Side chains at the interface of a minibinder and a DUF1643 protein

The starting design is a 63-residue minibinder that lays a strand alongside a strand of its target, a DUF1643 domain-containing protein from Eubacteriales, with a helix on either side.

Target: MSMANTIETNSTVKTTAVFSKNRKDRYLLKAEWDSNKKSFAIIMTFPSSADELTLNQTTMLVSNEAIKNDFGSVSIVNVFSSINNEAPKIDKTNTSIVMRECENADTIIVAYGRNTSHEEEKRTF

Starting binder: MKKKKRKAFIIYSESDNPAVKTPEFKEFMKRLLISFKNSNVDIGEGEGKGDLKEALKFLKLLN

Computed backbone of the complex, before any changes:
């Protein structure tokens, strides 16, 4: 379906989320759109409530910047796996997944701490 | 098993988040850095604002 002076473009993104069975922990949120490009992993402090279909500002910001910088995928992982900052406790499954994603990534950013000037939702990533 | 050379950039700021000051967080970071060293990861480090937007600016430099 094309009209004069228009073009149609399409894209596909495969999204993957890994949760604990009770869904209180999120171990991974990954988006892939071009396997011919470099992969990116970002490690933050605590996961947000986002999932493979329901995006939030953080996942959109990370994904859009990865696309802008010509990456083909992004893996979002965290030091702590408890959603909503409920338990700053190390989960061995989470640690294994973080290490795996970092091993597979071409570029890794580890970003922690927060900019307190805005106090934006305590910066759950 | 040979690991590919890759790039990592660690960005932190002083934070009100008490979780980053816990022994659990510090131990995780220690293990992560050892893992990077064992995987031939070039590690850069910077003190940022802790703002995600600022941290993502480093993607341009790391691509």
């Amino acid at each position: 379906m094309s009209m004069a002076n228009t073009i149609e473009t399409n894209s596909t993104v495969k999204t993957t989320a890994v949760f604990s069975k009770n869904r209180k922990d999120r171990y991974l949120l990954k988006a892939e759109w071009d396997s011919n490009k470099k992969s990116f992993a970002i490690i933050m402090t605590f996961p947000s409530s986002a999932d493979e279909l329901t995006l939030n500002q953080t996942t959109m910001l990370v994904s859009n910047e990865a696309i802008k910088n010509d990456f083909g995928s992004v893996s979002i992982v965290n030091v702590f796996s408890s959603i909503n900052n409920e338990a700053p406790k190390i989960d061995k499954t989470n640690t294994s997944i973080v290490m795996r994603e970092c091993e597979n990534a071409d570029t890794i950013i580890v970003a922690y701490g927060r900019n307190t000037s805005h106090e934006e939702e305590k910066r759950t990533f | 098993m040979k690991k590919k050379k890759r790039k990592a950039f660690i960005i932190y700021s002083e934070s009100d988040n008490p979780a980053v000051k816990t022994p659990e967080f510090k131990e995780f970071m220690k293990r992560l850095l050892i893992s990077f060293k064992n995987s031939n990861v070039d590690i850069g480090e910077g003190e940022g604002k802790g703002d995600l937007k600022e941290a993502l600016k480093f993607l341009k430099l790391l691509n």

Binder K7, F9 and I11 form backbone hydrogen bonds along target D106 to Y112. The binder's first helix presents F25, F28, L32 and F36 to a largely hydrophobic surface, while its second rests L52, L56 and L59 near target F40, L61 and E65.

All structures and effects on binding here are computed, not measured. Each design makes two binder substitutions in the baseline, the best design so far, and is compared with it.

What do R6->Q and F25->G do? R6 forms a salt bridge with target E103, and F25 lies against target V79, F80 and Y112.

Prediction: The modelled interaction gets weaker. Q6 keeps its hydrogen bonds to the target backbone but loses the salt bridge. G25 only grazes target F80, so the missing ring is a likely cost.

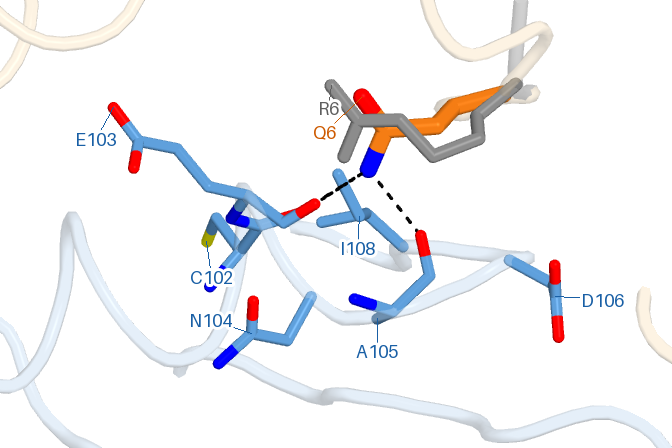
R6->Q near target C102, E103 and A105, with the old side chain gray, the new one orange and target residues blue. Only one of the repeated predictions is pictured each time, with dashes for its possible hydrogen bonds; the discussion ignores those that don't recur across predictions.

What about F28->L with G50->N? F28 touches target V79, I90, T95 and V98, while G50 brushes target R114 and F125.

Prediction: Affinity is expected to fall. N50 meets target R114, but L28 loses target I90 and T95, perhaps because leucine cannot span the patch.

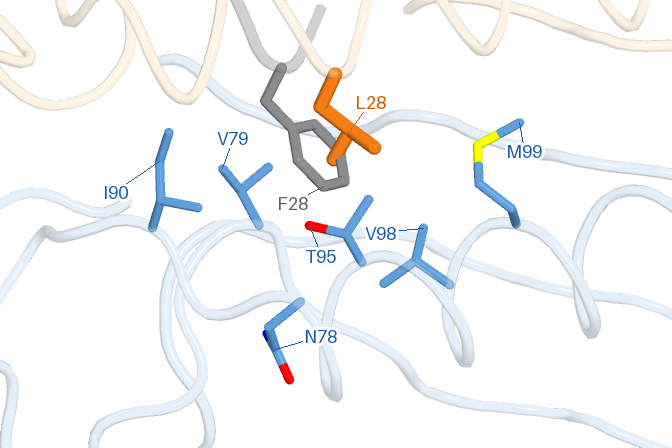
F28->L near target V79, I90, T95 and V98.

How does K7->Y with F36->W fare? K7 pairs with the target strand, and F36 contacts target C102, I108 and V110.

Prediction: The modelled interaction is about the same, and the baseline stays. Y7 retains the backbone pairing and W36 keeps target I108 and V110, suggesting room for a larger ring.

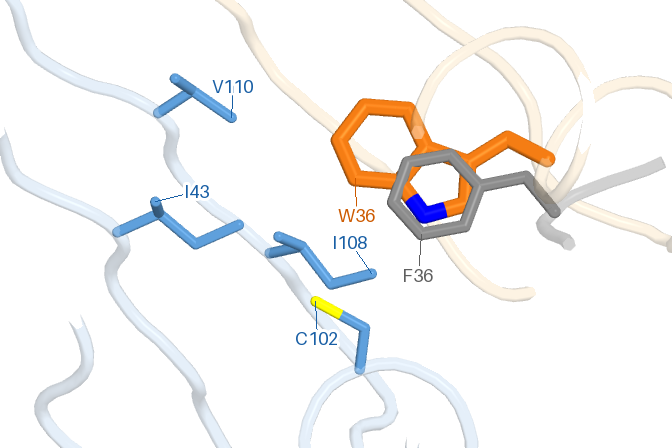
F36->W near target C102, I108 and V110.

What follows from F25->A and F28->Y, which change both rings beside target V79?

Prediction: The modelled interaction gets much weaker. A25 scarcely reaches the target, and Y28 loses target V98. Removing one ring and making its neighbor more polar probably spoils their shared hydrophobic patch.

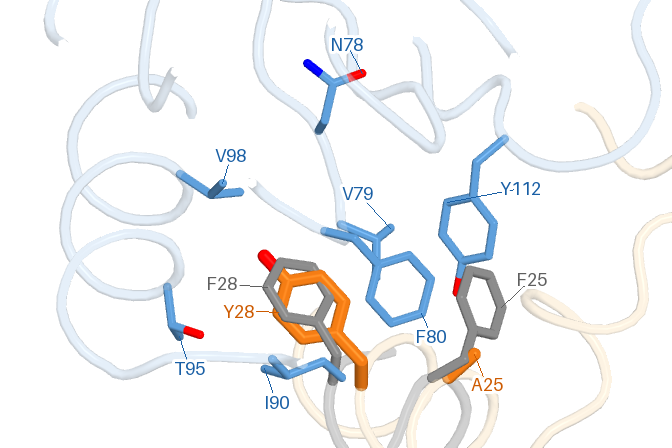
F25->A and F28->Y near target V79, F80, V98 and Y112.

What if R6->Q, which replaces the partner of target E103, comes with K60->R? K60 hydrogen-bonds to target N69 through backbone.

Prediction: This pair is expected to enhance affinity and becomes the baseline. Q6 still bonds to the target backbone, R60 only brushes target N69, and binder L52 gains target M44. These contacts do not clearly explain the gain, but the salt bridge to target E103 appears dispensable.

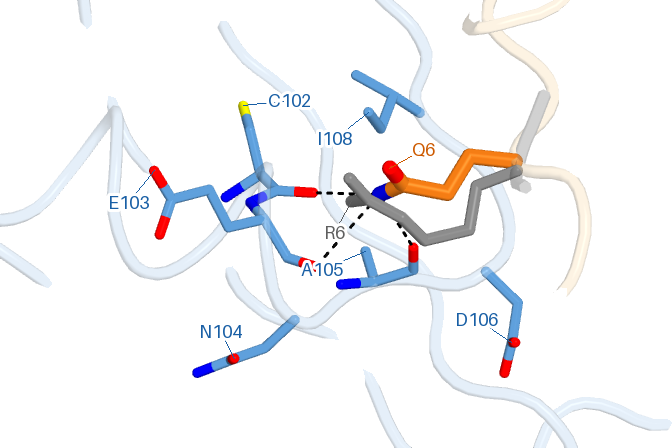
R6->Q near target C102, E103 and A105.

What happens with F25->Y and L56->D? F25 sits against target V79, F80 and Y112, and L56 against target F40, L61, V62 and E65.

Prediction: Affinity is expected to stay about level, so neither is kept. Y25 preserves the ring contacts, reaches target T45 and hydrogen-bonds to the backbone of target G113. D56 has no stable partner, so a gain may be offsetting a loss.

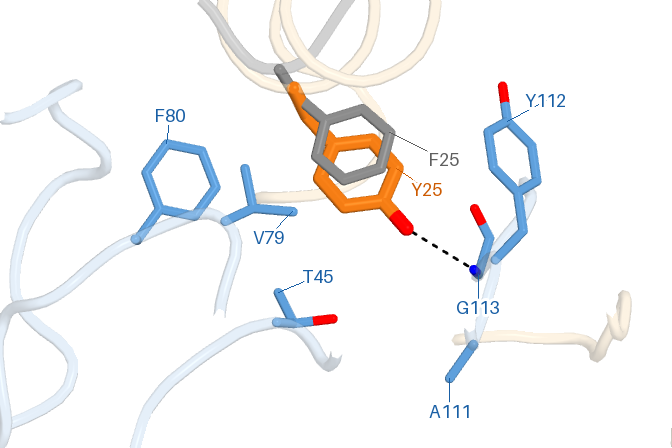
F25->Y near target T45, F80, Y112 and G113.

How about F28->Y with E47->M? F28 occupies the patch around target V98, while E47 has no lasting target contact.

Prediction: The modelled interaction weakens. M47 also makes no lasting contact, and Y28 again loses target V98. The added hydroxyl probably suits this nonpolar site poorly.

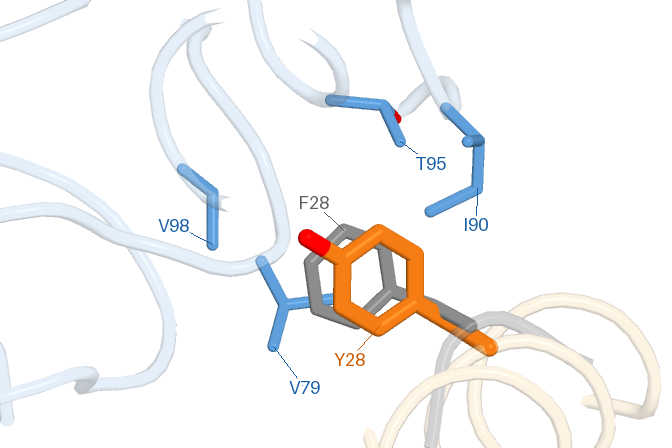
F28->Y near target V79, I90, T95 and V98.

What do S15->Q and L56->M bring? S15 touches target G113, and L56 touches target F40, L61, V62 and E65.

Prediction: They are expected to reduce affinity. Q15 forms a backbone hydrogen bond with target R114, but M56 loses target L61 and V62. Branched leucine may fit this helical surface better.

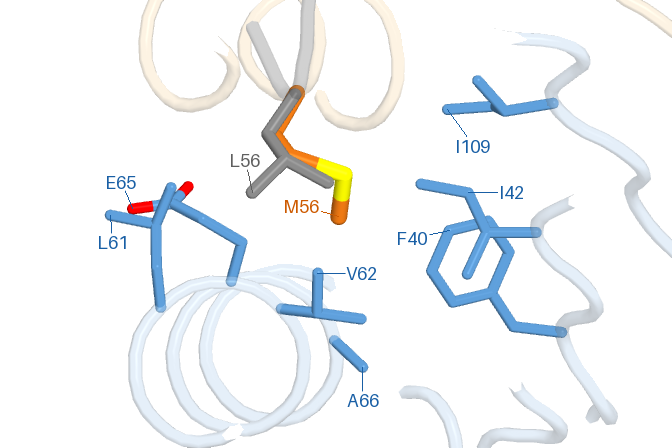
L56->M near target F40, L61, V62 and E65.

What is the effect of K21->R with F25->A? K21 grazes target N115, and F25 covers target V79, F80 and Y112.

Prediction: The modelled interaction is far weaker. R21 finds no regular partner, and A25 loses target V79. A methyl group probably leaves much of the ring's space unfilled.

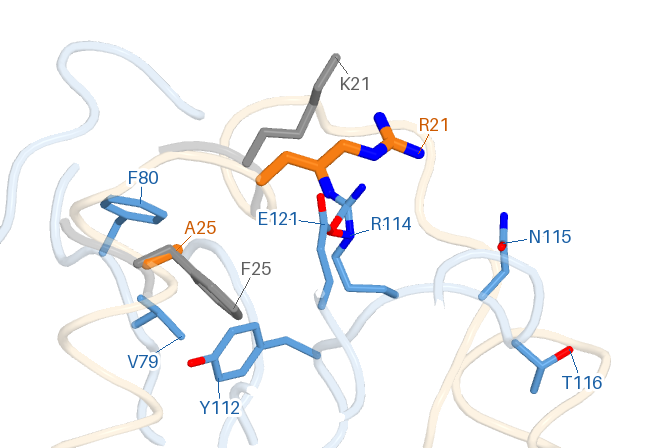
K21->R and F25->A near target V79, F80, Y112 and N115.

And E24->T with F25->L? E24 lies against target F80 and I90, next to the F25 ring on target V79, F80 and Y112.

Prediction: Expected affinity drops sharply, and the complex cannot be modelled with confidence. No contacts can be interpreted, though the result fits a preference for an aromatic ring at binder position 25.

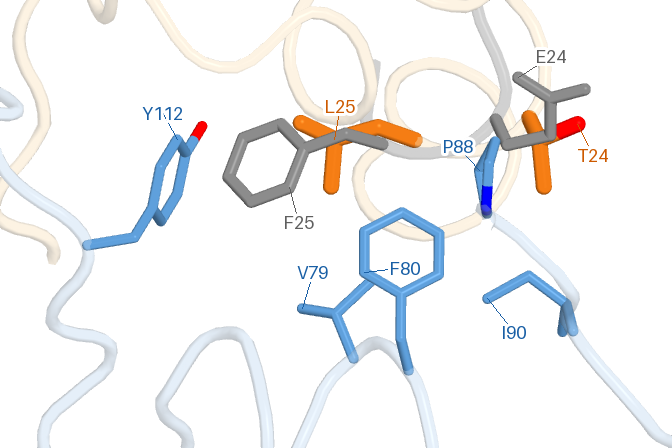
E24->T and F25->L near target V79, F80, I90 and Y112.

What comes of L32->I and L59->H? L32 contacts target I43 and M99, while L59 contacts target F40, E65, N69, F71 and I109.

Prediction: The modelled interaction gets weaker. I32 keeps its partners, whereas H59 holds none steadily. Polar histidine seems a poor match for this largely hydrophobic pocket.

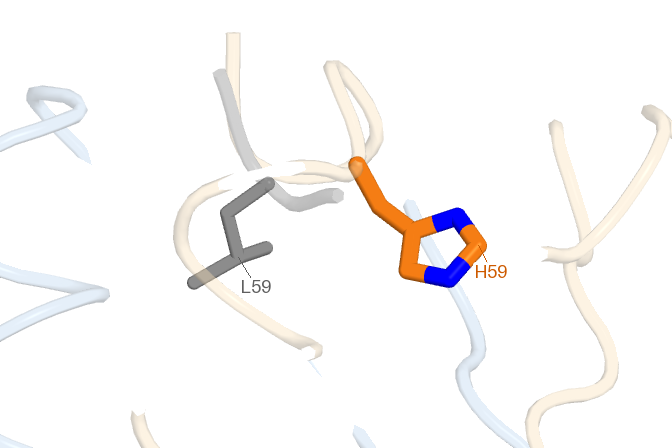
L59->H, with the old binder overlaid on the new pose and no target residue near enough to draw.

How do E24->L and F36->N compare with the baseline? E24 touches target F80 and I90, and F36 touches target C102, I108 and V110.

Prediction: They are expected to reduce affinity greatly. L24 keeps only target I90, N36 merely skims target C102 and I108, and the strand pairing changes. Losing the large hydrophobic group beside that strand is a plausible cause.

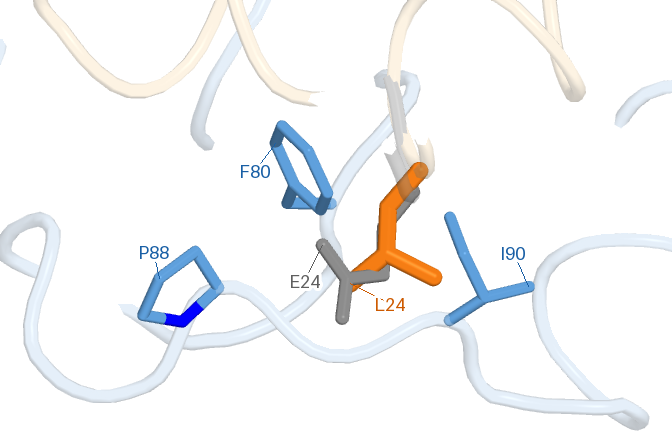
E24->L near target F80, P88 and I90.

What about F9->S with N63->I? F9 pairs with target I108 and V110, while N63 bonds to the backbone of target N69 and touches target F71.

Prediction: Expected affinity is lower. S9 maintains the pairing, and I63 stays against target N69 and F71 but loses the hydrogen bond. That loss may matter, as may poorer support for the binder's fold without F9.

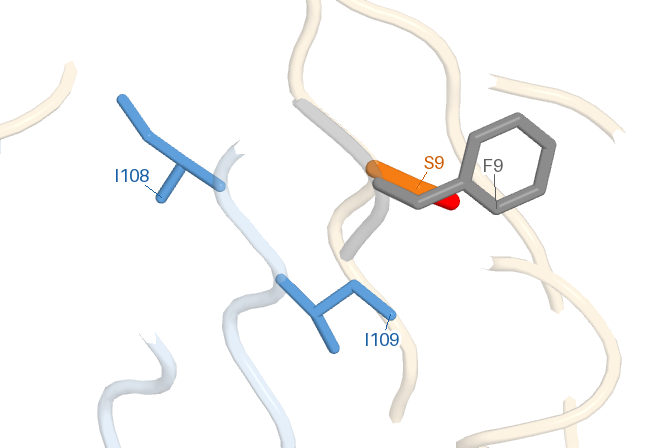
F9->S near target I108 and I109.

What if N63->I, replacing the link to target N69, accompanies E24->I beside target F80 and I90?

Prediction: The modelled interaction weakens. I24 retains both partners, while I63 has no persistent contact. Isoleucine's inability to make a side-chain hydrogen bond may contribute.

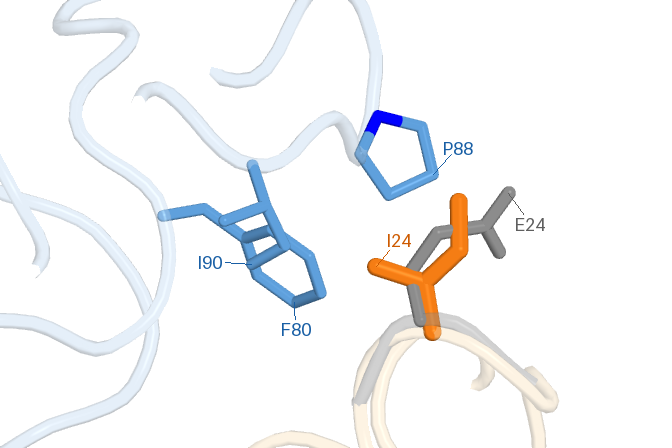
E24->I near target F80, P88 and I90.

What do S35->T and R60->Y change? S35 lightly touches target M99, and R60 brushes target N69.

Prediction: Affinity is expected to decrease. T35 has no consistent contact, and Y60 makes a backbone hydrogen bond with target N69. The contacts offer little explanation, though losing a positive charge near target E65 could matter.

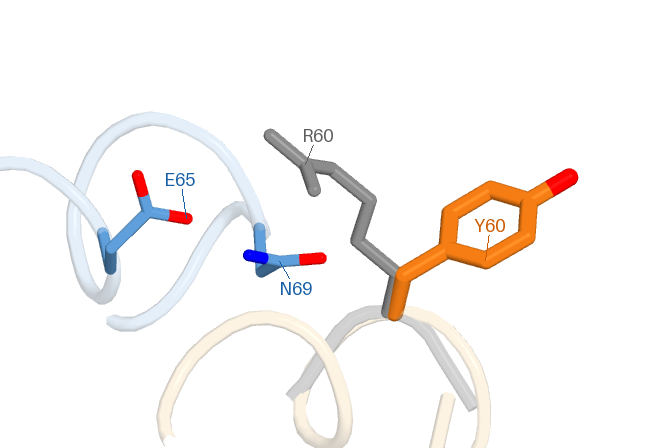
R60->Y near target E65 and N69.

What results from I11->V and Y12->S? I11 pairs with target V110 and Y112, and Y12 rests against target Y112.

Prediction: The modelled interaction gets stronger, and this becomes the baseline. Both positions keep their contacts, and binder A8 now meets target I108. Smaller side chains may let the strands settle together, though neither substitution can be credited alone.

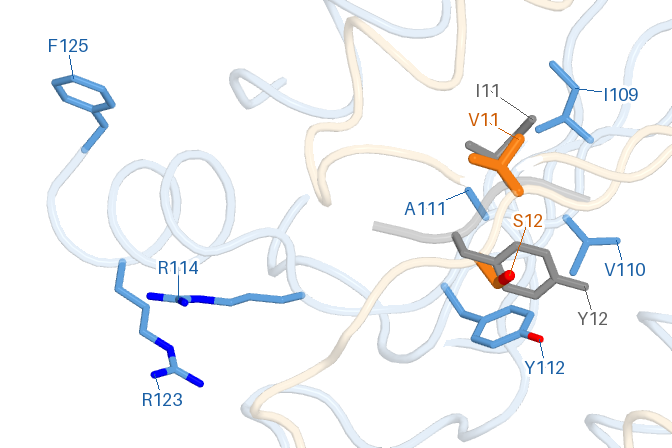
I11->V and Y12->S near target V110, A111 and Y112.

How does R31->P with L62->M do? R31 grazes target T95 and M99, while L62 contacts target T107.

Prediction: The pair is expected to reduce affinity. P31 meets target M99 and M62 keeps target T107, but binder F36 loses target C102. Proline lacks a backbone NH and may distort the first helix.

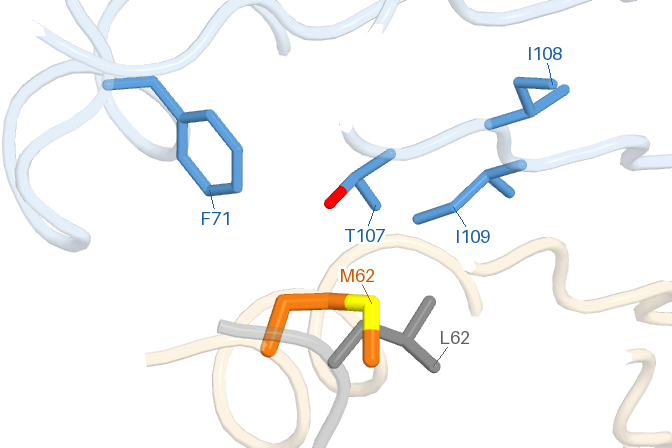
L62->M near target F71, T107 and I109.

What about F28->Y with L59->M? F28 reaches target V98, and L59 sits among target F40, F71 and I109.

Prediction: The modelled interaction is weaker. Y28 once more loses target V98, and M59 trades target I109 for A66. The recurring loss points toward tyrosine, although methionine may also contribute.

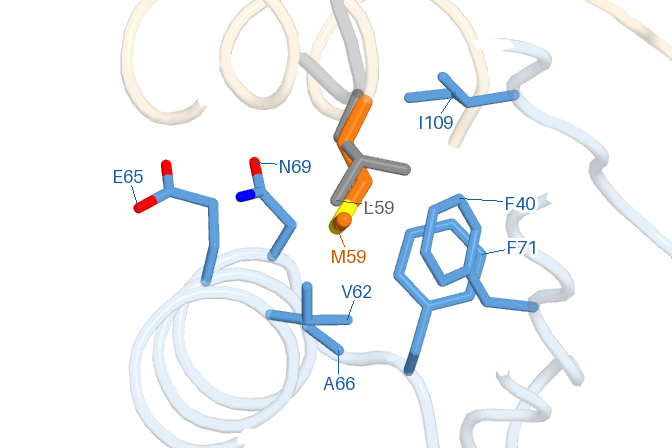
L59->M near target F40, A66, F71 and I109.

What happens with V20->E and L56->E? V20 touches target Y112, and L56 lies against target F40, L61, V62 and E65.

Prediction: Expected affinity is lower, and the binder shifts position. E20 hydrogen-bonds to target T45 and the backbone of target G113, but E56 makes no stable contact. Acid near target E65 may be unfavorable, although the earlier design with D56 and Y25 held level.

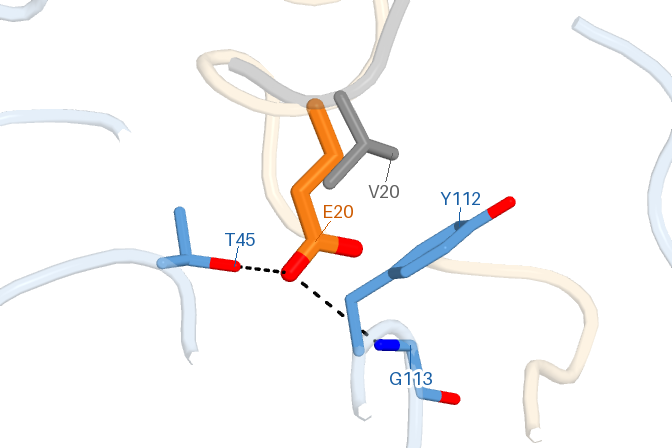
V20->E near target T45, Y112 and G113.

The best design carries R6->Q, I11->V, Y12->S and K60->R. Its predicted affinity is much higher than the starting design's, and its interface is modelled with confidence.

Final binder: MKKKKQKAFIVSSESDNPAVKTPEFKEFMKRLLISFKNSNVDIGEGEGKGDLKEALKFLRLLN

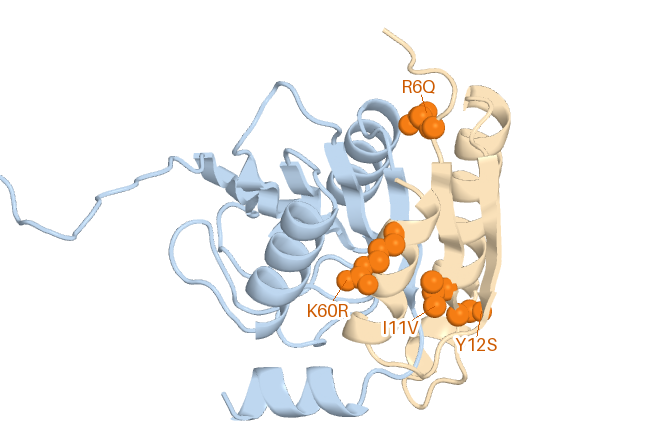
The final complex, with the target pale blue, the binder pale orange and the changed side chains as orange spheres.

The predictions favor a binder strand paired along target D106 to Y112, with backbone bonds continuing to target R114 and the smaller valine and serine at binder positions 11 and 12. The first helix wants an aromatic ring at 25, facing target V79, F80 and Y112, phenylalanine at 28, reaching target V98, and a large hydrophobic group at 36, beside target I108 and V110. On the other side, the predictions favor leucines at binder positions 56 and 59 around target F40, asparagine at 63, and arginine at 60, which forms a salt bridge with target E65 in the final model.

In the binder, they argue against small or aliphatic residues at 25, tyrosine or leucine at 28, proline at 31, polar replacements at 36 or 59, and isoleucine at 63. Because substitutions come in pairs, the preferences that recur, at 25 and 28, have the firmest support.